Substitutions in a minibinder against an NADPH-dependent FMN reductase-like protein

The target was an NADPH-dependent FMN reductase-like domain-containing protein from unclassified Elusimicrobiota.

Target sequence: MREKEIIVVGISAGATSKSRSELLLNSLLDEFSQVNCKIKKIAIRDLKISFCDGFRGCEKTGTCKWKDDMQLIERKIIEADVVVVSSPIYFTSIPANLKAIIDRCQVYWARKNILKNFNLEPKKGLFISIAGRNPDFNHAETIIRAFFSVFNIKLAGKYYLPNTDTINENIFLESIKEVKNLIKEVLK

Starting binder sequence: QDDDDDDYTPEELRKIFEIVKDNRYGLKSLADIVKERIKNTKDPDDIKAYKEILKEIEARLAKFQ

Here is the predicted structure of the unmutated complex.
């Protein structure tokens, strides 16, 4: 086959192992695995991430003062060809744990835009999100696009499932299958 | 519980299993869900049903080695 595997990183913002958004992510990752992509996973709930303190010393140094699991996230995203984020909606937006990671990306934004020493090859991104009600998913999507932009990731596809507080079980079961179609947005 | 979580019944987990039964990452996720249900369910009939599902999940996961 090819000498270089396509690397797919899945990032789950689900708060618990019972996460529906994580189950959707895993269904899509299985589809990538079936076409011989290498799969890497990050569950944010398992990480120790300090909040950005807003000092902005990273704009001069290109490094963050915090030494924590942000280094793992950085390495996995840089290595990836495809990045998939799956997240519930909390209060119109992404959950705080995911936002904390995104705030910590100030160092990468500074490397790219101020220090000009952070030039990644183009990557493709996918965003999966679930909401109990019917929010405007654009709020979360805007944040995800900003996050992706820092790493030269273009949002190529998205899957949103609203009304999960009240939907029929069969609709969720169908969504587990339907989310697999996102693979077509990044592997053609 | 929040919008992203659910307290799955054994019947619901069986339906999800039939969708993901040939898929490594779906099976791993489902195994974690079933283990949580066993810890947090008091009904002995439900515990037995969850344990039967978990055994089948683990048997299929072993094939990916």
């Amino acid at each position: 086959m090819r000498e270089k595997e396509i690397i797919v990183v899945g990032i789950s913002a689900g708060a618990t192992s019972k996460s529906r958004s994580e189950l959707l992510l895993n269904s899509l990752l299985d589809e990538f695995s079936q076409v011989n992509c290498k799969i890497k996973k990050i569950a944010i709930r398992d990480l120790k991430i300090s909040f950005c303190d807003g000092f902005r010393g990273c704009e001069k140094t290109g490094t963050c003062k915090w030494k924590d699991d942000m280094q793992l996230i950085e390495r996995k995203i840089i290595e990836a060809d495809v990045v998939v984020v799956s997240s519930p909606i909390y209060f119109t937006s992404i959950p705080a744990n995911l936002k904390a990671i995104i705030d910590r990306c100030q160092v990468y934004w500074a490397r790219k835009n101020i220090l000009k020493n952070f030039n990644l090859e183009p990557k493709k991104g996918l965003f999966i999100s679930i909401a109990g009600r019917n929010p405007d998913f654009n709020h979360a999507e805007t944040i995800i696009r900003a996050f992706f932009s820092v790493f030269n990731i273009k949002l190529a596809g998205k899957y949103y499932l609203p009304n999960t507080d009240t939907i029929n079980e069969n609709i969720f079961l169908e969504s587990i299958k339907e989310v697999k179609n996102l693979i077509k947005e990044v592997l053609k | 519980q929040d919008d992203d979580d659910d307290d799955y019944t054994p019947e619901e987990l069986r339906k999800i299993f039939e969708i993901v039964k040939d898929n490594r990452y779906g099976l791993k996720s489902l195994a974690d869900i079933v283990k949580e249900r066993i810890k947090n369910t008091k009904d002995p009939d439900d515990i037995k049903a969850y344990k039967e599902i978990l055994k089948e999940i683990e048997a299929r996961l072993a094939k990916f080695q």

All structures and binding changes described here were predicted by computation, and none was observed experimentally.

Step 1. D3H+D5S+S29L replaced two aspartates in the binder's N-terminal loop and a serine in helix 2. The starting design, the first incumbent, had no reliable placement on the target, so the old residues had no assignable partners. The variant underperformed in silico and was discarded. Its placement was also uncertain, and the loss could not be traced to any one substitution.

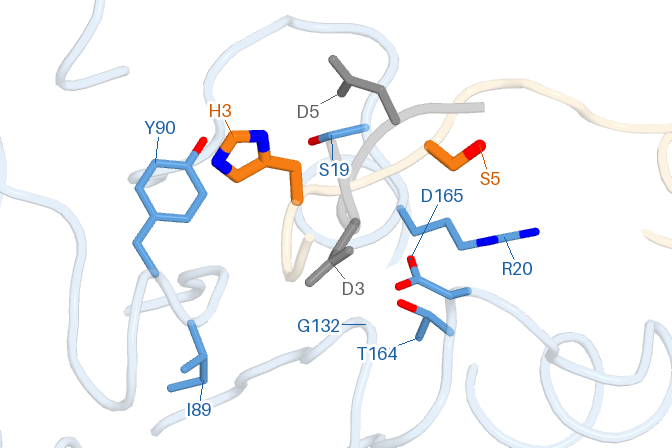
Binder substitutions D3H+D5S near target S19, R20, Y90, G132 and D165, with old side chains in gray, new ones in orange and target residues in blue. The close-ups each come from a single predicted structure, whose polar contacts are dashed; a bond that most other predictions lack is treated as absent in the text.

Step 2. Q1W+D4N+I16Y put aromatic side chains at the binder's N-terminus and in helix 1, and turned a loop aspartate into its neutral amide. What the original residues touched was unknown. Computed binding went down relative to the starting design. No dependable binding mode emerged to show whether the added bulk or the missing charge mattered.

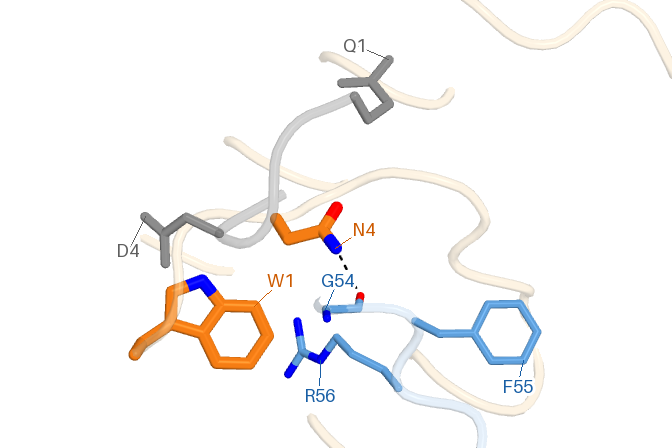
Q1W+D4N near target G54, F55 and R56, with the old binder superimposed on the new pose.

Step 3. D7N neutralized the last aspartate of the binder's acidic loop, a residue with no defined contacts, while nearly preserving its shape. The predicted effect was negative, and the starting design was retained. The complex remained ill-defined and offered no structural explanation.

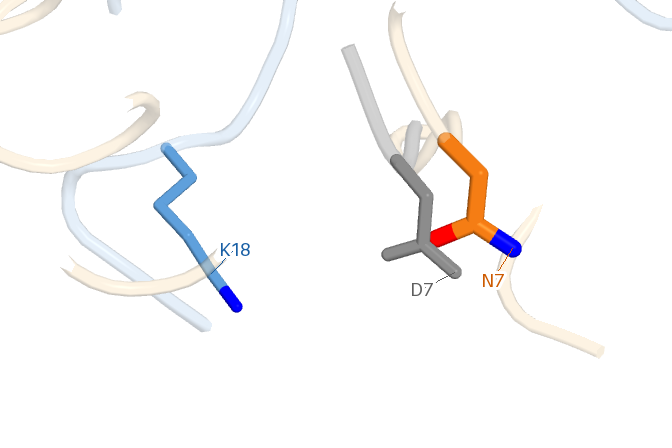
D7N beside target K18.

Step 4. D4A+D5E+D7Q shortened one side chain of the same loop, lengthened the next and converted a third to an amide, all at positions without established partners. The modelled interaction got weaker, so the incumbent stayed. This variant could not be placed reliably either. Reduced negative charge was a possible cause, though no contacts were available to support that idea.

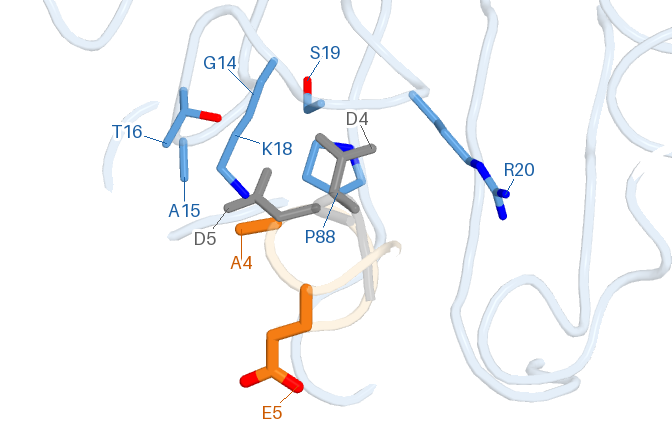
D4A+D5E near target T16, K18, S19, R20 and P88.

Step 5. D4V+K15E+D22E made a position in the binder's N-terminal loop hydrophobic, reversed a charge in helix 1 and lengthened an acidic residue between the helices. The old contacts were again undetermined. The result was a predicted loss against the starting design, and the set was dropped. With the variant's orientation unresolved, the three effects could not be separated.

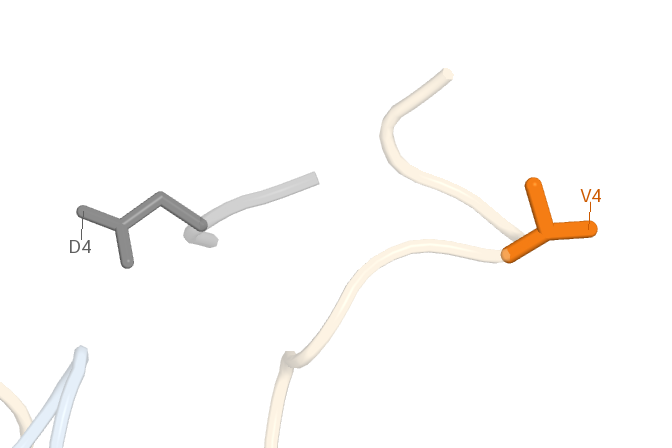
D4V with the old binder superimposed on the new pose and no target residue near enough to draw.

Step 6. D2H exchanged the first aspartate of the binder's loop, whose surroundings were undefined, for histidine. This variant outperformed the starting design in silico and became the incumbent. The binder now adopted a well-defined position, with its H2 resting against target Y90. An imidazole ring probably made a better neighbor for tyrosine than a small, strongly hydrated carboxylate had.

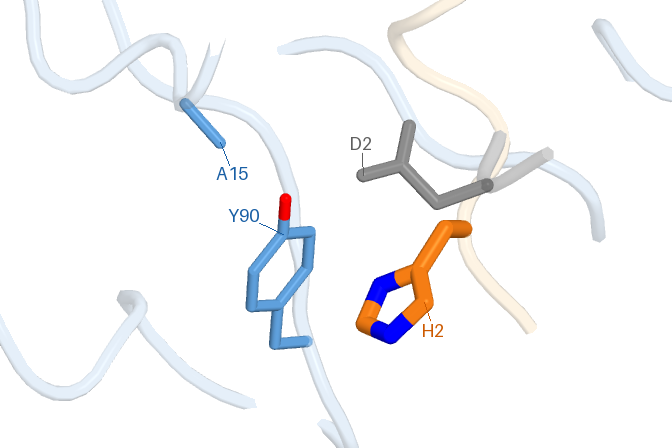
D2H with target A15 and Y90.

Step 7. G26L added a branched side chain early in binder helix 2, where the glycine backbone had hydrogen-bonded to target D30. Computed binding went down sharply from that of the D2H incumbent, and glycine was kept. The variant no longer had a reliable placement. A backbone hydrogen bond requires close approach, so leucine may have been too bulky to let this end of the helix settle against the target.

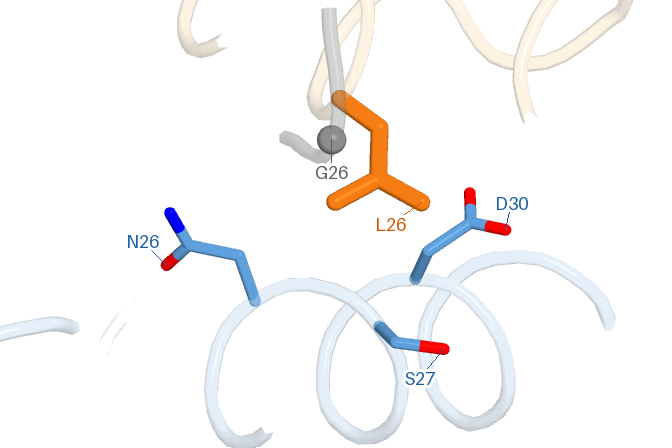
G26L with target N26, S27 and D30.

Step 8. D6P+I19L+G26L altered the loop and both helices. In the incumbent, binder D6 lay against target R20 and formed a salt bridge with it, binder I19 contacted target L173, I176 and K177, and the binder G26 backbone bonded to target D30. A large predicted loss followed, and the set was rejected. No new contacts could be assigned with confidence. Because G26L alone had caused a large loss, it could have accounted for this one, leaving the effects of D6P and I19L unknown.

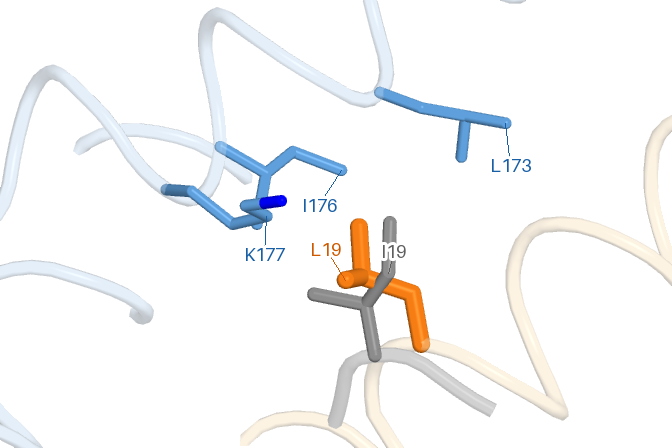
I19L with target L173, I176 and K177.

Step 9. I16V removed a single carbon from a side chain in binder helix 1 that had nestled against target L23 and I176. The modelled interaction got much weaker, and isoleucine was retained. The valine variant had no well-defined binding mode. The full length of isoleucine was probably needed to fill the space beside these hydrophobic target residues, making a chemically conservative substitution costly.

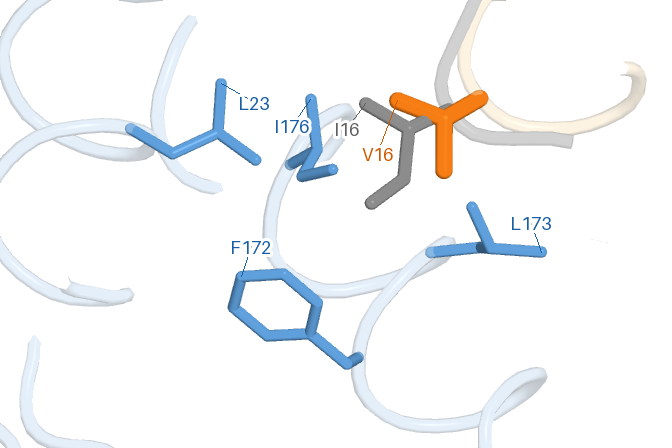
I16V among target L23, F172, L173 and I176.

Step 10. D32N removed a charge from binder helix 2 at a residue that only grazed target S17. The variant underperformed the incumbent in silico and was set aside. Its position on the target became uncertain, which so marginal a contact did little to explain. The aspartate may have contributed through longer-range electrostatics or by stabilizing the binder itself.

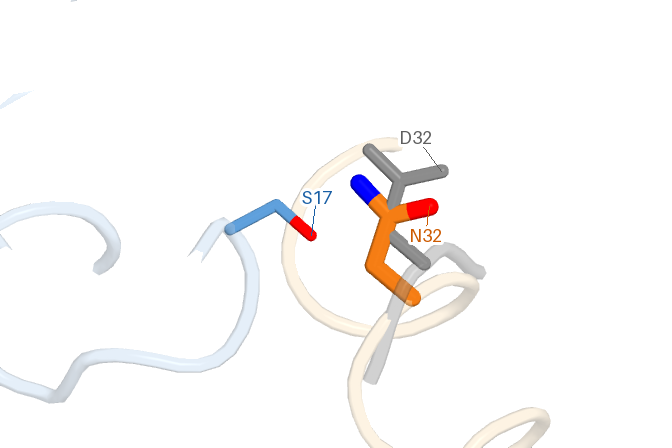
D32N beside target S17.

Step 11. I19E placed a carboxylate in binder helix 1, where isoleucine had lain against target L173, I176 and K177. The predicted effect was strongly negative, and the incumbent stood. The glutamate variant could not be positioned reliably. Burying a charge against leucine and isoleucine probably cost more than any pairing with target K177 could repay.

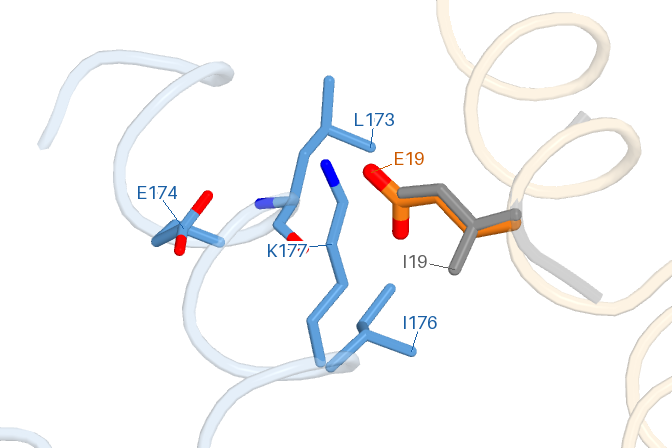
I19E near target L173, E174, I176 and K177, with the variant superimposed on the earlier design's pose.

Step 12. D4S exchanged a carboxylate in the binder's loop for a hydroxyl. The aspartate had hydrogen-bonded to the side chains of target S19 and S21 and the backbone of target R20 and S21, and had touched target P88 and I130. Its own backbone also bonded to that of target R20. Computed binding went down steeply, so aspartate was kept. The variant lacked a dependable placement. Serine, being shorter and neutral, probably could not satisfy a cluster of hydrogen-bond donors suited to an anion.

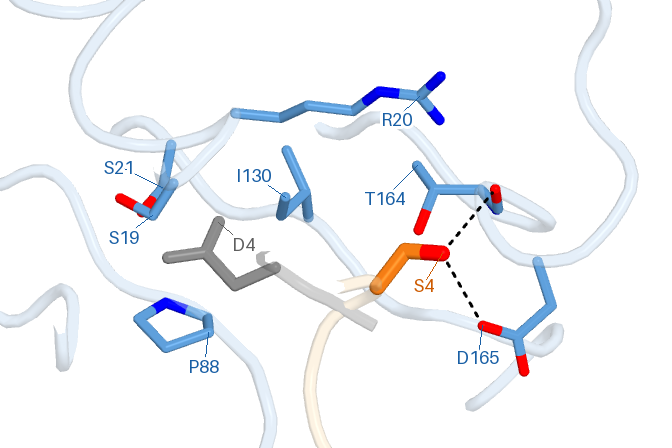
D4S among target S19, R20, S21, P88 and I130.

Step 13. D6P+D7N+S29Q changed two loop residues and one in helix 2. Binder D6 and D7 had formed salt bridges with target R20 and K18, respectively, and binder S29 had touched and hydrogen-bonded to target N26. The result was a large predicted gain, and the variant became the incumbent. Both salt bridges were gone, but binder P6 still lay against target R20, and binder N7 hydrogen-bonded to target K18. Binder Q29 kept the bond to target N26, added bonds to the backbone of target S17, S19 and L23, and pressed against target E22 and L23. Elsewhere, the binder D3 backbone gained a hydrogen bond to target R20, binder D4 gained packing against that arginine, and binder D5 bonded to the target T16 backbone, while binder I16 lost contact with target L23. Glutamine plausibly reached backbone groups beyond the range of serine, and proline may have stiffened the loop in a useful shape. No substitution could be credited individually, and D7N alone had been unfavorable in the starting design.

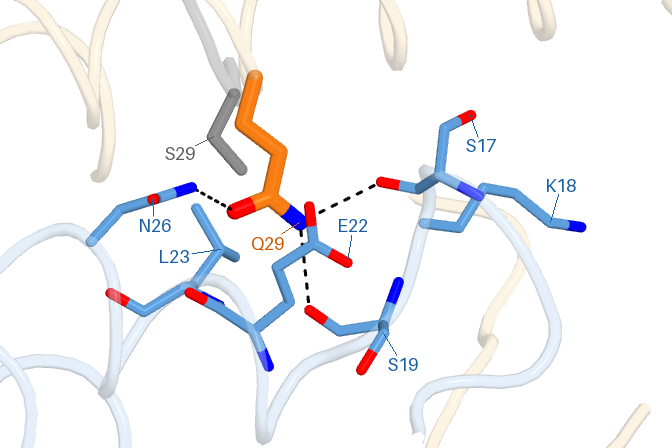
S29Q with target S17, K18, S19, E22, L23 and N26.

Step 14. Y25T put a small, branched residue near the start of binder helix 2. The tyrosine had spread across target N26, L29, D30 and I39, and its backbone had hydrogen-bonded to target D30. The variant underperformed the new incumbent in silico by a wide margin and was rejected. Threonine reached only target N26, and the backbone bonds from binder positions 24 to 26 to target D30 disappeared. Binder N23 also traded its bond to target Q34 for one to the target N26 backbone. The aromatic ring thus appeared both to cover a hydrophobic patch and to hold the helix end in register.

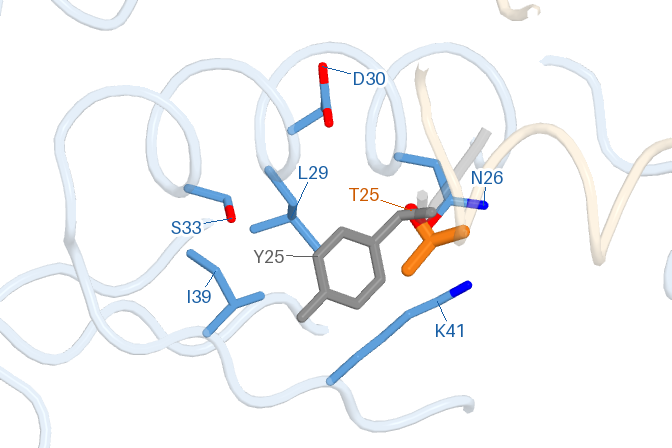
Y25T with target N26, L29, D30 and I39.

Step 15. E12Q neutralized a glutamate in binder helix 1 that had sat close to the like-charged target E169. Computed binding was essentially unchanged, and the incumbent was kept. Glutamine made only glancing contact with target E169. The repulsion it removed was probably minor, perhaps because solvent screened it.

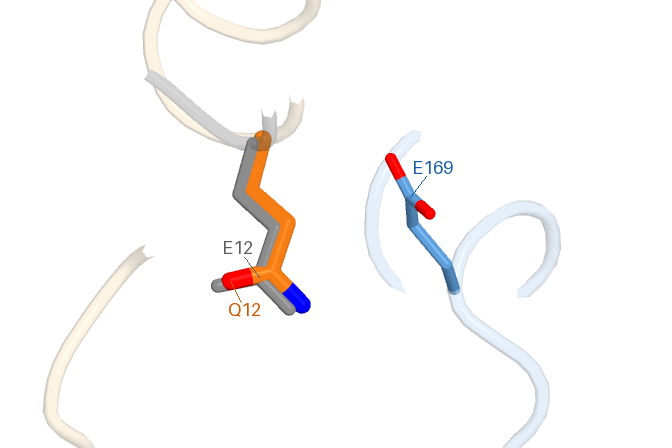
E12Q beside target E169.

The best design overall came from step 13 and carried D2H+D6P+D7N+S29Q. It far outperformed the starting design in silico and had a confidently predicted interface.

Final binder sequence: QHDDDPNYTPEELRKIFEIVKDNRYGLKQLADIVKERIKNTKDPDDIKAYKEILKEIEARLAKFQ

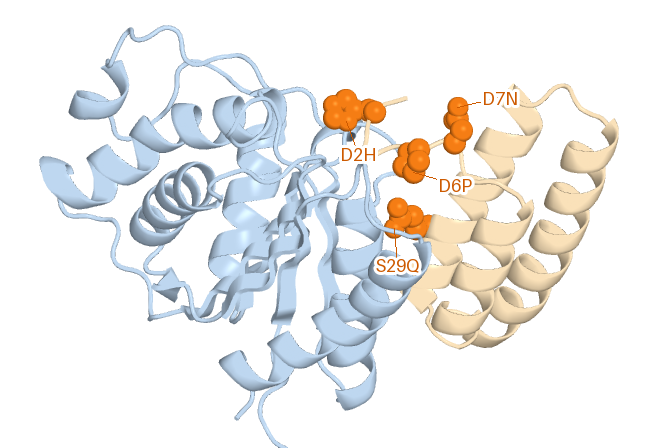
The final complex, with the target in pale blue, the binder in pale orange and the side chains that differ from the start as orange spheres.

The predictions favored a binder that combined a hydrogen-bonding loop with two closely fitted helices. In the binder's loop, they favored aspartate at position 4 for the donors of target S19, R20 and S21, and histidine at position 2 against target Y90. Binder P6, N7 and Q29 were favored as a set, with the long amide of Q29 reaching the target backbone; in that combination, salt bridges from positions 6 and 7 were dispensable. In the binder's helices, the preferred residues were isoleucines at 16 and 19 for the hydrophobic surface around target I176, tyrosine at 25 against target L29 and I39, and glycine at 26, where the backbone met target D30. Aspartate was preferred to asparagine at binder position 32 for unclear reasons, whereas position 12 accepted glutamate or glutamine. The binder changes that the predictions most disfavored were removing the carboxylate at 4, shrinking the side chain at 16 or 25, introducing a negative charge at 19 and adding bulk at 26.